Mutating an antibody Fv against a TonB-dependent receptor

The target was a TonB-dependent receptor from Chromatiaceae, possibly a single domain of it.

Target sequence: MNTSTLIRIAAALLLAATLSNTQAASALQELAAADASFKYSAERDLWVQISAYDREGAPADLRTVEILEALNADGNETRVLERGLTDATGSFERKVRVPAATKQLTVRVGVLGITNTVTMNLDAGGTLTHTFE

Starting Fv, with heavy chain (HC) and light chain (LC) each numbered sequentially: VH: DVQLQESGPSLVKPSQTLSLTCSVTGDSITSYFWSWIRKFPGNRLEYMGFVTTDDDTFYNPSLKSRISITRDTSKNQYYLDLNSVTTEDTATYYCANRTGVYWGQGTLVTVSA VL: DIVLTQSPATLSVTPGNSVSLSCRASQSIGSHLHWYQQKSHESPRLLIKYANRLQSGIPSRFSGSGSGTDFTLSINSVETEDFGMYFCQQSINVLRTFGGGTKLEIK

The two are predicted to dock like this:
């Protein structure tokens, strides 16, 4: 998270304090859009490759995949960076933009009966690969 | 069941663009990510690249300036364009889904003057 | 690029005997290794995914093992339909790479 993003958030909060609830929501929405623009300049691309199999070893077709960023040190609060579904072969791949300083991501798959969550350290390679089984 | 069929020219002259089509039946191309893979004389396989359901692409760095992979969901087809070919691009070209479960039969493309 | 080295280049076997084919990766790829069969004039056919998962429709005489850098495809009691080329392929990188292949031929 960069300093320009924090400054813009603070400005939005100050503006919201002088506006009605509807105007505050709109102002925060506009600053969220501007924040996304600043994040683009301080972000990097990451290829995420996920494969999933159910307990019987069959491809996990049309199951949710969520890519999560931890909001606190314990990882108990998360933000969803990307969400989607596996295909008929159990695969999910996305190019995800993350803050350049991001060191870990958590991936969760909607498959019961297996370990369905993993937290992985990001390396310099630009790819995050995991198979749920 | 999902089936893939490559089509395009079997002979291309050097410096031209090699253009191939993969036609998909049995499911929508929006259901998978789609790849091009080629097999050179001597049985060496090379992964060329793929396209996602969001039209993001990845290309083998050895081909990055020359390769383009695109889709047309209304025709249920995806395409390979390889620019500025040389005789070293002579190979059998395969379309396949990203995980390698479904493959076309392959089409031999010869690059010759 | 991750280099996959397959050995032997050619393996001659009498039908009914068992064989093992080797694939070695230039760096650890965990279990992200897949095996394909390609017979003459056919496209590749996925046999084993993620080192040891048998693909649907593949006979149980095929099996895979290994992790890290050393992987093995085993064929128990080779049948005449099994002759052809065998390739390994890694998927830990977005850029897939293939081994150079092992030709399985009749002795």
């Amino acid at each position: 998270m960069n300093t320009s993003t924090l400054i813009r958030i603070a400005a939005a909060l100050l503006l919201a304090a002088t506006l009605s609830n509807t105007q505050a929501a709109s102002a925060l929405q506009e600053l969220a859009a501007a924040d996304a623009s600043f994040k683009y300049s301080a972000e990097r691309d990451l290829w995420v490759q996920i494969s999933a199999y159910d307990r019987e070893g069959a491809p996990a077709d049309l199951r949710t995949v969520e890519i999560l960023e931890a909001l606190n040190a314990d990882g108990n609060e998360t933000r969803v960076l990307e969400r989607g579904l596996t295909d008929a072969t159990g695969s999910f791949e996305r190019k995800v933009r993350v803050p350049a300083a991001t060191k870990q991501l958590t991936v969760r798959v909607g498959v019961l009966g297996i370990t369905n969550t993993v937290t992985m350290n990001l390396d310099a390679g630009g790819t995050l690969t995991h198979t749920f089984e | 069941d999902v089936q893939l069929q490559e089509s395009g020219p079997s002979l291309v002259k050097p410096s031209q663009t090699l253009s191939l089509t993969c036609s998909v039946t049995g499911d929508s191309i929006t259901s998978y990510f789609w790849s091009w893979i080629r097999k050179f004389p001597g049985n060496r396989l090379e992964y060329m690249g793929f396209v996602t359901t969001d039209d993001d692409t990845f290309y083998n760095p050895s081909l990055k300036s020359r390769i383009s992979i695109t889709r047309d969901t209304s025709k249920n087809q995806y395409y390979l364009d390889l620019n500025s070919v040389t005789t070293e691009d002579t190979a059998t070209y395969y379309c396949a889904n990203r995980t390698g479960v479904y493959w076309g039969q392959g089409t031999l493309v010869t690059v010759s003057a | 690029d991750i280099v996959l080295t397959q050995s032997p280049a050619t393996l001659s076997v009498t039908p009914g005997n068992s064989v093992s084919l080797s694939c070695r990766a230039s760096q650890s790829i965990g279990s992200h290794l897949h095996w394909y069969q390609q017979k003459s004039h056919e496209s590749p056919r996925l046999l084993i995914k993620y080192a040891n998962r048998l693909q649907s429709g593949i006979p149980s005489r095929f099996s895979g093992s290994g992790s890290g850098t050393d992987f093995t495809l085993s064929i128990n009691s080779v049948e005449t339909e099994d002759f052809g080329m065998y390739f390994c392929q890694q998927s830990i990188n977005v850029l897939r790479t293939f081994g150079g292949g092992t030709k399985l031929e009749i002795k």

Every structure and binding outcome here was predicted from a modeled interface, not measured.

The first variant changed HC Phe50 to Ile, and predicted binding dropped sharply relative to the starting design. The phenylalanine had rested against target Trp47 and Glu93. The variant could not be placed reliably, but a smaller, branched side chain probably made a poor substitute for that flat ring.

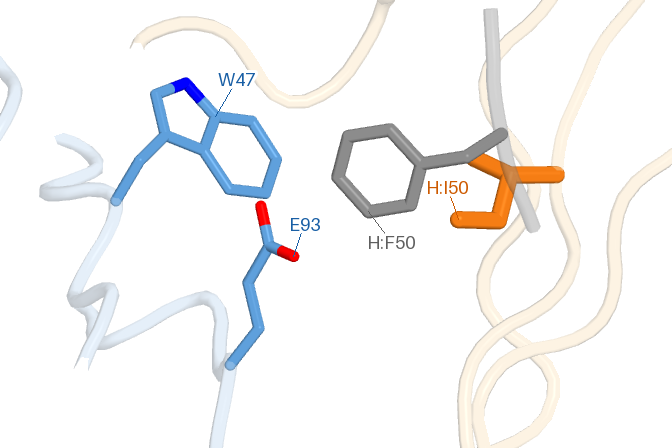
HC Phe50 to Ile near target Trp47 and Glu93, with the old side chain gray, the new one orange and target residues blue. In every panel, a dashed line is a polar contact in that particular model; the text counts only contacts that most of the models share.

Changing HC Arg98 to Thr and LC Arg53 to Gln greatly weakened the modeled interaction and left the binding position uncertain. HC Arg98 had formed a salt bridge with target Glu93 and a hydrogen bond with Gln49, while LC Arg53 had paired with target Glu133. Neutral replacements cannot form salt bridges, though either mutation could have been responsible.

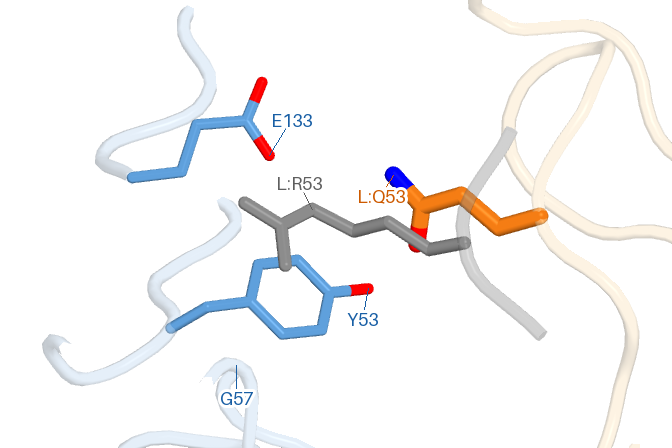
LC Arg53 to Gln near target Tyr53, Gly57 and Glu133.

With HC Asp56 to Lys and HC Phe58 to Ile, predicted affinity decreased steeply, and no dependable complex emerged. The first mutation put a positive charge near target Lys95, and the second removed a ring from target Trp47. Repulsion, poorer packing or both could explain the loss.

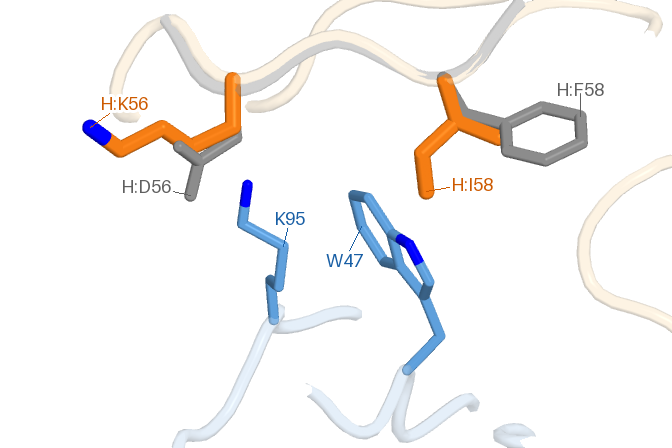
HC Asp56 to Lys and HC Phe58 to Ile, overlaid on the earlier complex near target Trp47 and Lys95.

The LC Arg53 to Lys variant was predicted to bind about as strongly as the current lead, still the starting design. Lysine gave up the packing against target Tyr53 but kept the salt bridge to Glu133, suggesting that charge mattered more than shape here.

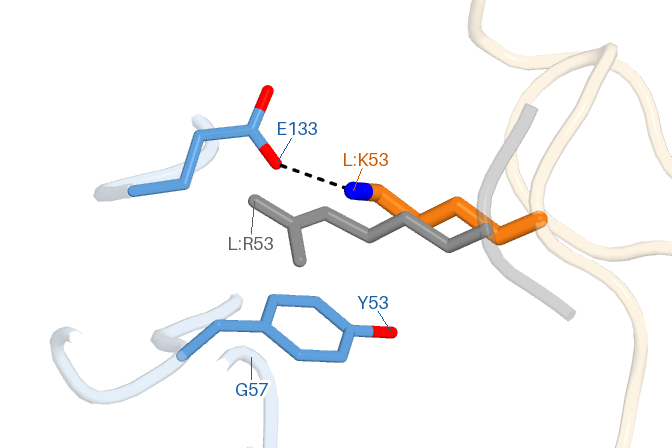
LC Arg53 to Lys near target Tyr53, Gly57 and Glu133.

Next came HC Phe50 to Tyr with LC Ile92 to Leu, and modeled binding fell steeply, with no trustworthy placement. The isoleucine had packed against target Thr129. The added hydroxyl at HC 50 may have fitted poorly beside target Trp47 and Glu93, although the pair did not isolate it.

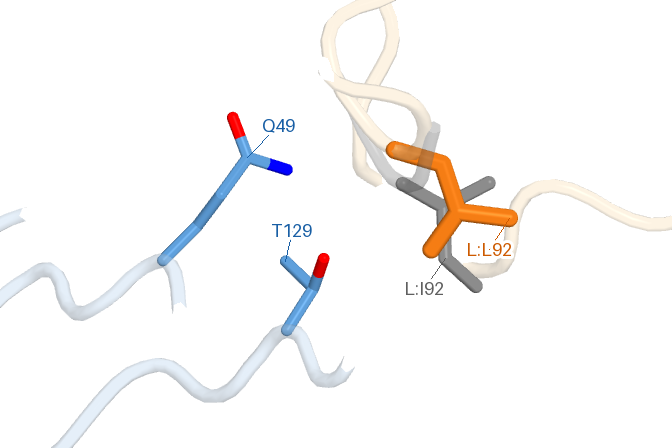
LC Ile92 to Leu near target Gln49 and Thr129.

Combining LC Tyr50 to Gln with LC Arg96 to Glu left the predicted interaction about the same. The glutamine traded tyrosine's contacts with target Ser51 and Tyr53 for packing and a hydrogen bond at Thr131. LC 96 and the LC Ile92 backbone both lost hydrogen bonds to target Gln49, so the new contact may have offset those losses.

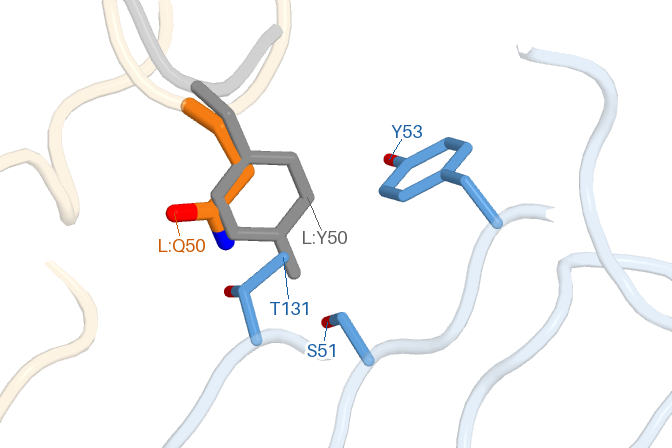
LC Tyr50 to Gln near target Ser51, Tyr53 and Thr131.

After HC Phe33 to Val and HC Thr53 to Phe, predicted affinity increased. Valine only grazed target Glu93, where the old ring had packed, but HC 53 went from having no stable contact to lying against target Arg94. Aromatic rings pack well on arginine, though neither mutation was tested alone. Both were carried forward in the current lead.

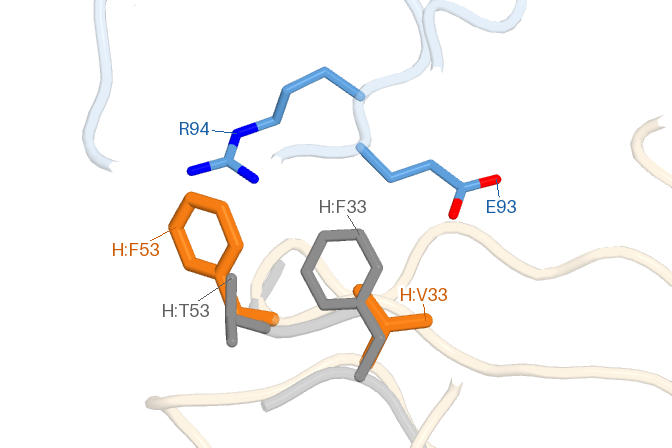
HC Phe33 to Val and HC Thr53 to Phe near target Glu93 and Arg94.

The LC Ser91 to Asn variant appeared in the model to bind less strongly than the current lead. Both residues hydrogen-bonded to target Gln49 through their backbone, so the contacts did not explain the decline.

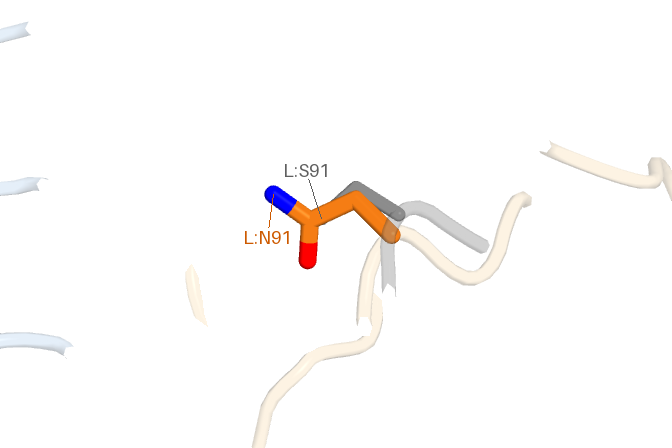
LC Ser91 to Asn, with no target residue close enough to draw.

When HC Ser31 was changed to Arg, modeled binding rose. Serine had only brushed target Asp87. Arginine formed a salt bridge with target Asp61, packed against Leu62 and Asp87, and hydrogen-bonded to the Thr86 backbone. Its length and positive charge evidently suited this acidic patch, and it joined the current lead.

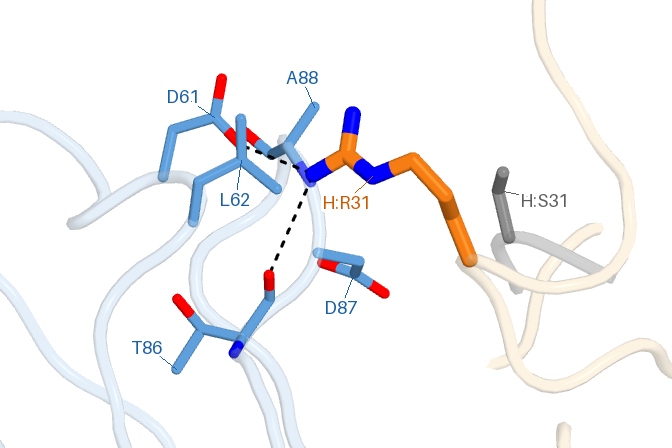
HC Ser31 to Arg near target Asp61, Leu62, Thr86 and Asp87.

HC Asp56 to Glu together with HC Phe58 to Tyr made little difference to the predicted interaction. The longer acid formed a salt bridge with target Lys95, and tyrosine sat more fully against target Trp47. These plausible contacts brought no clear gain, so the current lead stayed.

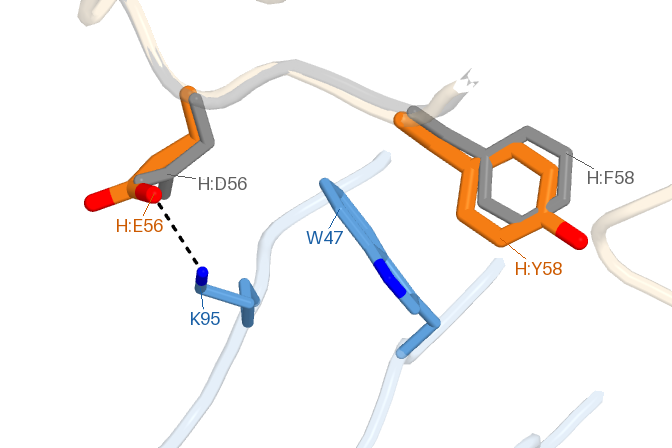
HC Asp56 to Glu and HC Phe58 to Tyr near target Trp47 and Lys95.

With HC Asp56 to Gly and LC Tyr50 to Phe, computed affinity held. Glycine lost the packing on target Lys95, while HC Phe58 settled against target Trp47. LC Phe50 still covered target Ser51 and Tyr53 but could not hydrogen-bond to the serine. Neither the acid nor the hydroxyl seemed essential.

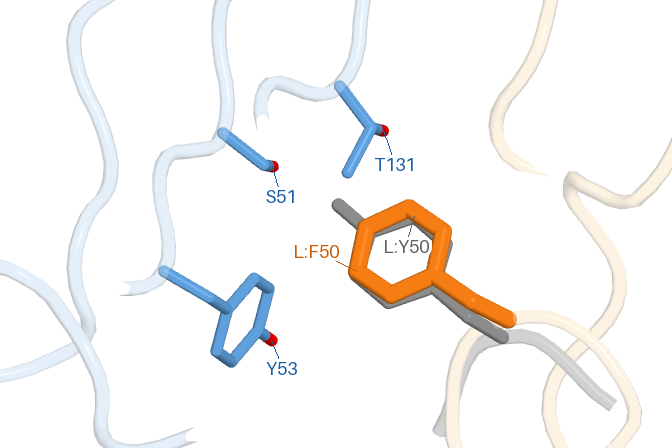
LC Tyr50 to Phe near target Ser51, Tyr53 and Thr131.

The variant with HC Thr52 to Pro and LC Ile92 to Phe was predicted to bind less strongly than the current lead. LC 92 kept its backbone hydrogen bonds, but proline made scant contact with target Trp47, and HC Asp54 lost its salt bridge to target Arg94. Proline restricts the backbone and may have reshaped that loop.

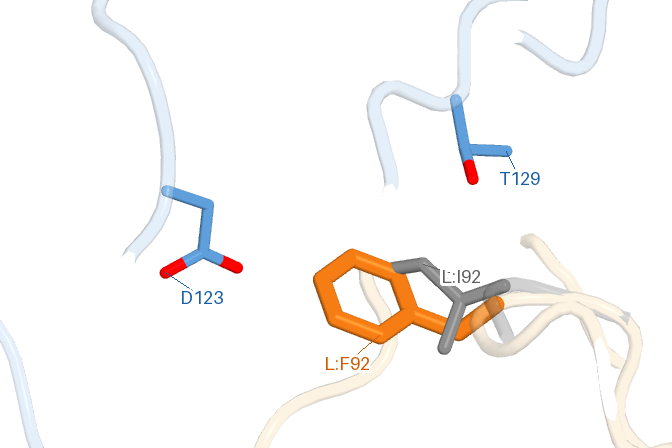
LC Ile92 to Phe near target Asp123 and Thr129, with the earlier binder overlaid on the new complex.

HC Val33 to Asn was paired with LC His32 to Tyr, and binding rose in the model. Both old residues had made only glancing contacts. Asparagine hydrogen-bonded to the backbone of target Glu93, while tyrosine packed on target Thr129 and hydrogen-bonded to the side chain and backbone of Thr131. Polar groups that reached the target's strands apparently outweighed the backbone bonds lost at LC Ile92. The pair entered the current lead together.

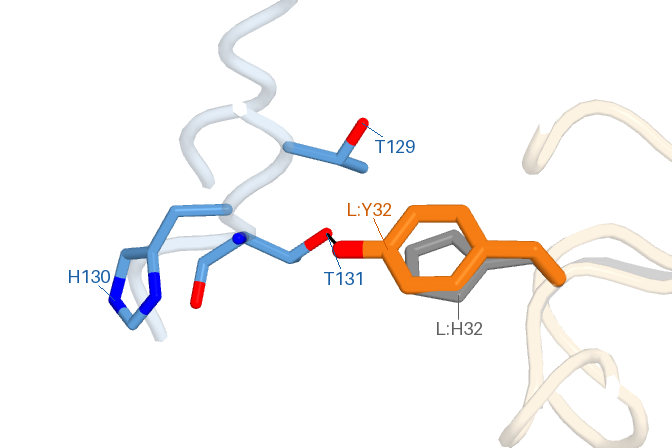
LC His32 to Tyr near target Thr129, His130 and Thr131.

Changing HC Phe53 to Arg and HC Arg98 to Thr weakened the predicted interaction. HC 53 exchanged packing on target Phe92 and Arg94 for a hydrogen bond to the Leu85 backbone. At HC 98, the salt bridge to target Glu93 became a neutral hydrogen bond. Both variants carrying HC Thr98 fared worse, suggesting, without isolating, a role for that charge.

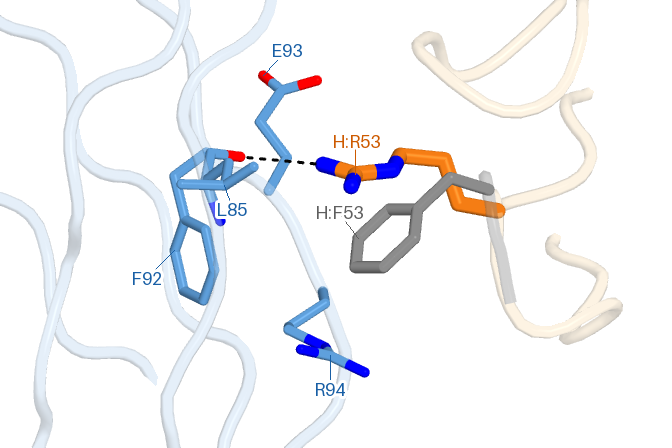
HC Phe53 to Arg near target Leu85, Phe92, Glu93 and Arg94.

Following HC Thr52 to Tyr and HC Asp56 to Glu, predicted affinity decreased greatly, and the model found no convincing arrangement. Glutamate at HC 56 had been tolerated earlier, which cast suspicion on the tyrosine. It may have been too bulky for the space that threonine filled against target Trp47.

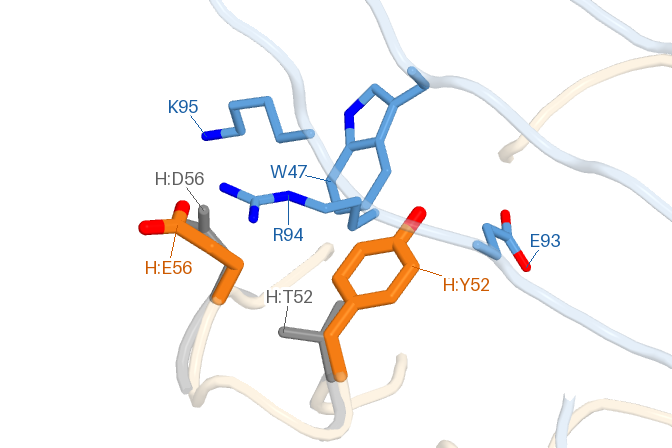
HC Thr52 to Tyr and HC Asp56 to Glu, overlaid on the earlier complex near target Trp47, Glu93, Arg94 and Lys95.

The variant with HC Phe53 to Thr and LC Ile92 to Leu was expected to bind about as strongly as the current lead. Threonine replaced the ring's packing with a hydrogen bond to target Arg94, and leucine's backbone bonded to target Gln49. A ring at HC 53 therefore seemed optional here, and the tolerated leucine pointed to HC Tyr50 as the likelier cause of that earlier pair's decline.

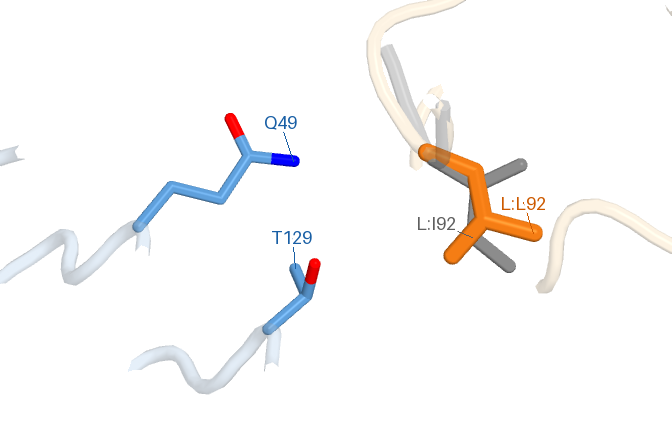
LC Ile92 to Leu near target Gln49 and Thr129.

HC Arg31 to Ser was combined with LC Asn93 to Gly, and modeled binding dropped sharply. Serine surrendered the salt bridge to target Asp61 and the packing on Leu62, while LC 93 had little contact in either form. This agreed with the arginine's earlier benefit, though glycine's flexibility may also have contributed.

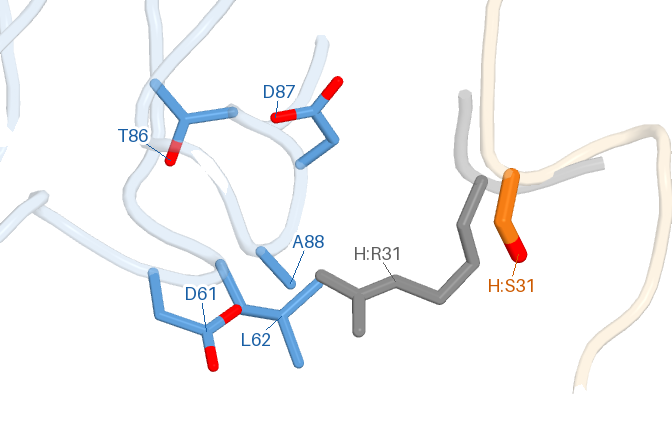
HC Arg31 to Ser near target Asp61, Leu62, Thr86 and Asp87.

The best design carried HC Ser31 to Arg, HC Phe33 to Asn, HC Thr53 to Phe and LC His32 to Tyr. It was predicted to bind far better than the start, with a confidently modeled interface.

Final sequence: VH: DVQLQESGPSLVKPSQTLSLTCSVTGDSITRYNWSWIRKFPGNRLEYMGFVTFDDDTFYNPSLKSRISITRDTSKNQYYLDLNSVTTEDTATYYCANRTGVYWGQGTLVTVSA VL: DIVLTQSPATLSVTPGNSVSLSCRASQSIGSYLHWYQQKSHESPRLLIKYANRLQSGIPSRFSGSGSGTDFTLSINSVETEDFGMYFCQQSINVLRTFGGGTKLEIK

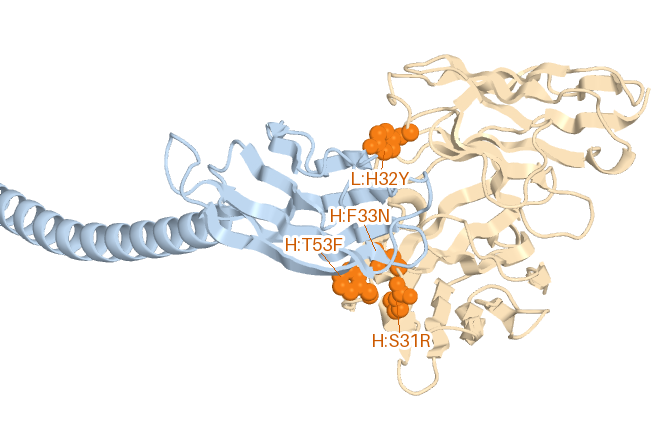
The final complex, with the target pale blue, the binder pale orange and the side chains that differ from the start as orange spheres.

The predictions favored positive side chains facing the target's acids: HC Arg31 at Asp61, the best isolated gain, HC Arg98 at Glu93, and arginine or lysine at LC 53 for Glu133. Against target Trp47, they favored phenylalanine at HC 50 and a compact threonine at HC 52. They also favored HC Asn33 and LC Tyr32 as a pair, hydrogen-bonding to target Glu93 and Thr131. LC 50 accepted several side chains, and HC 53 could meet target Arg94 with a ring or a hydroxyl.

Predicted binding argued against isoleucine at HC 50 and asparagine at LC 91. Less directly, because the mutations came in pairs, it argued against tyrosine at HC 50, proline or bulk at HC 52, neutralizing the arginines, and placing a positive charge near target Lys95 while removing the ring at HC 58.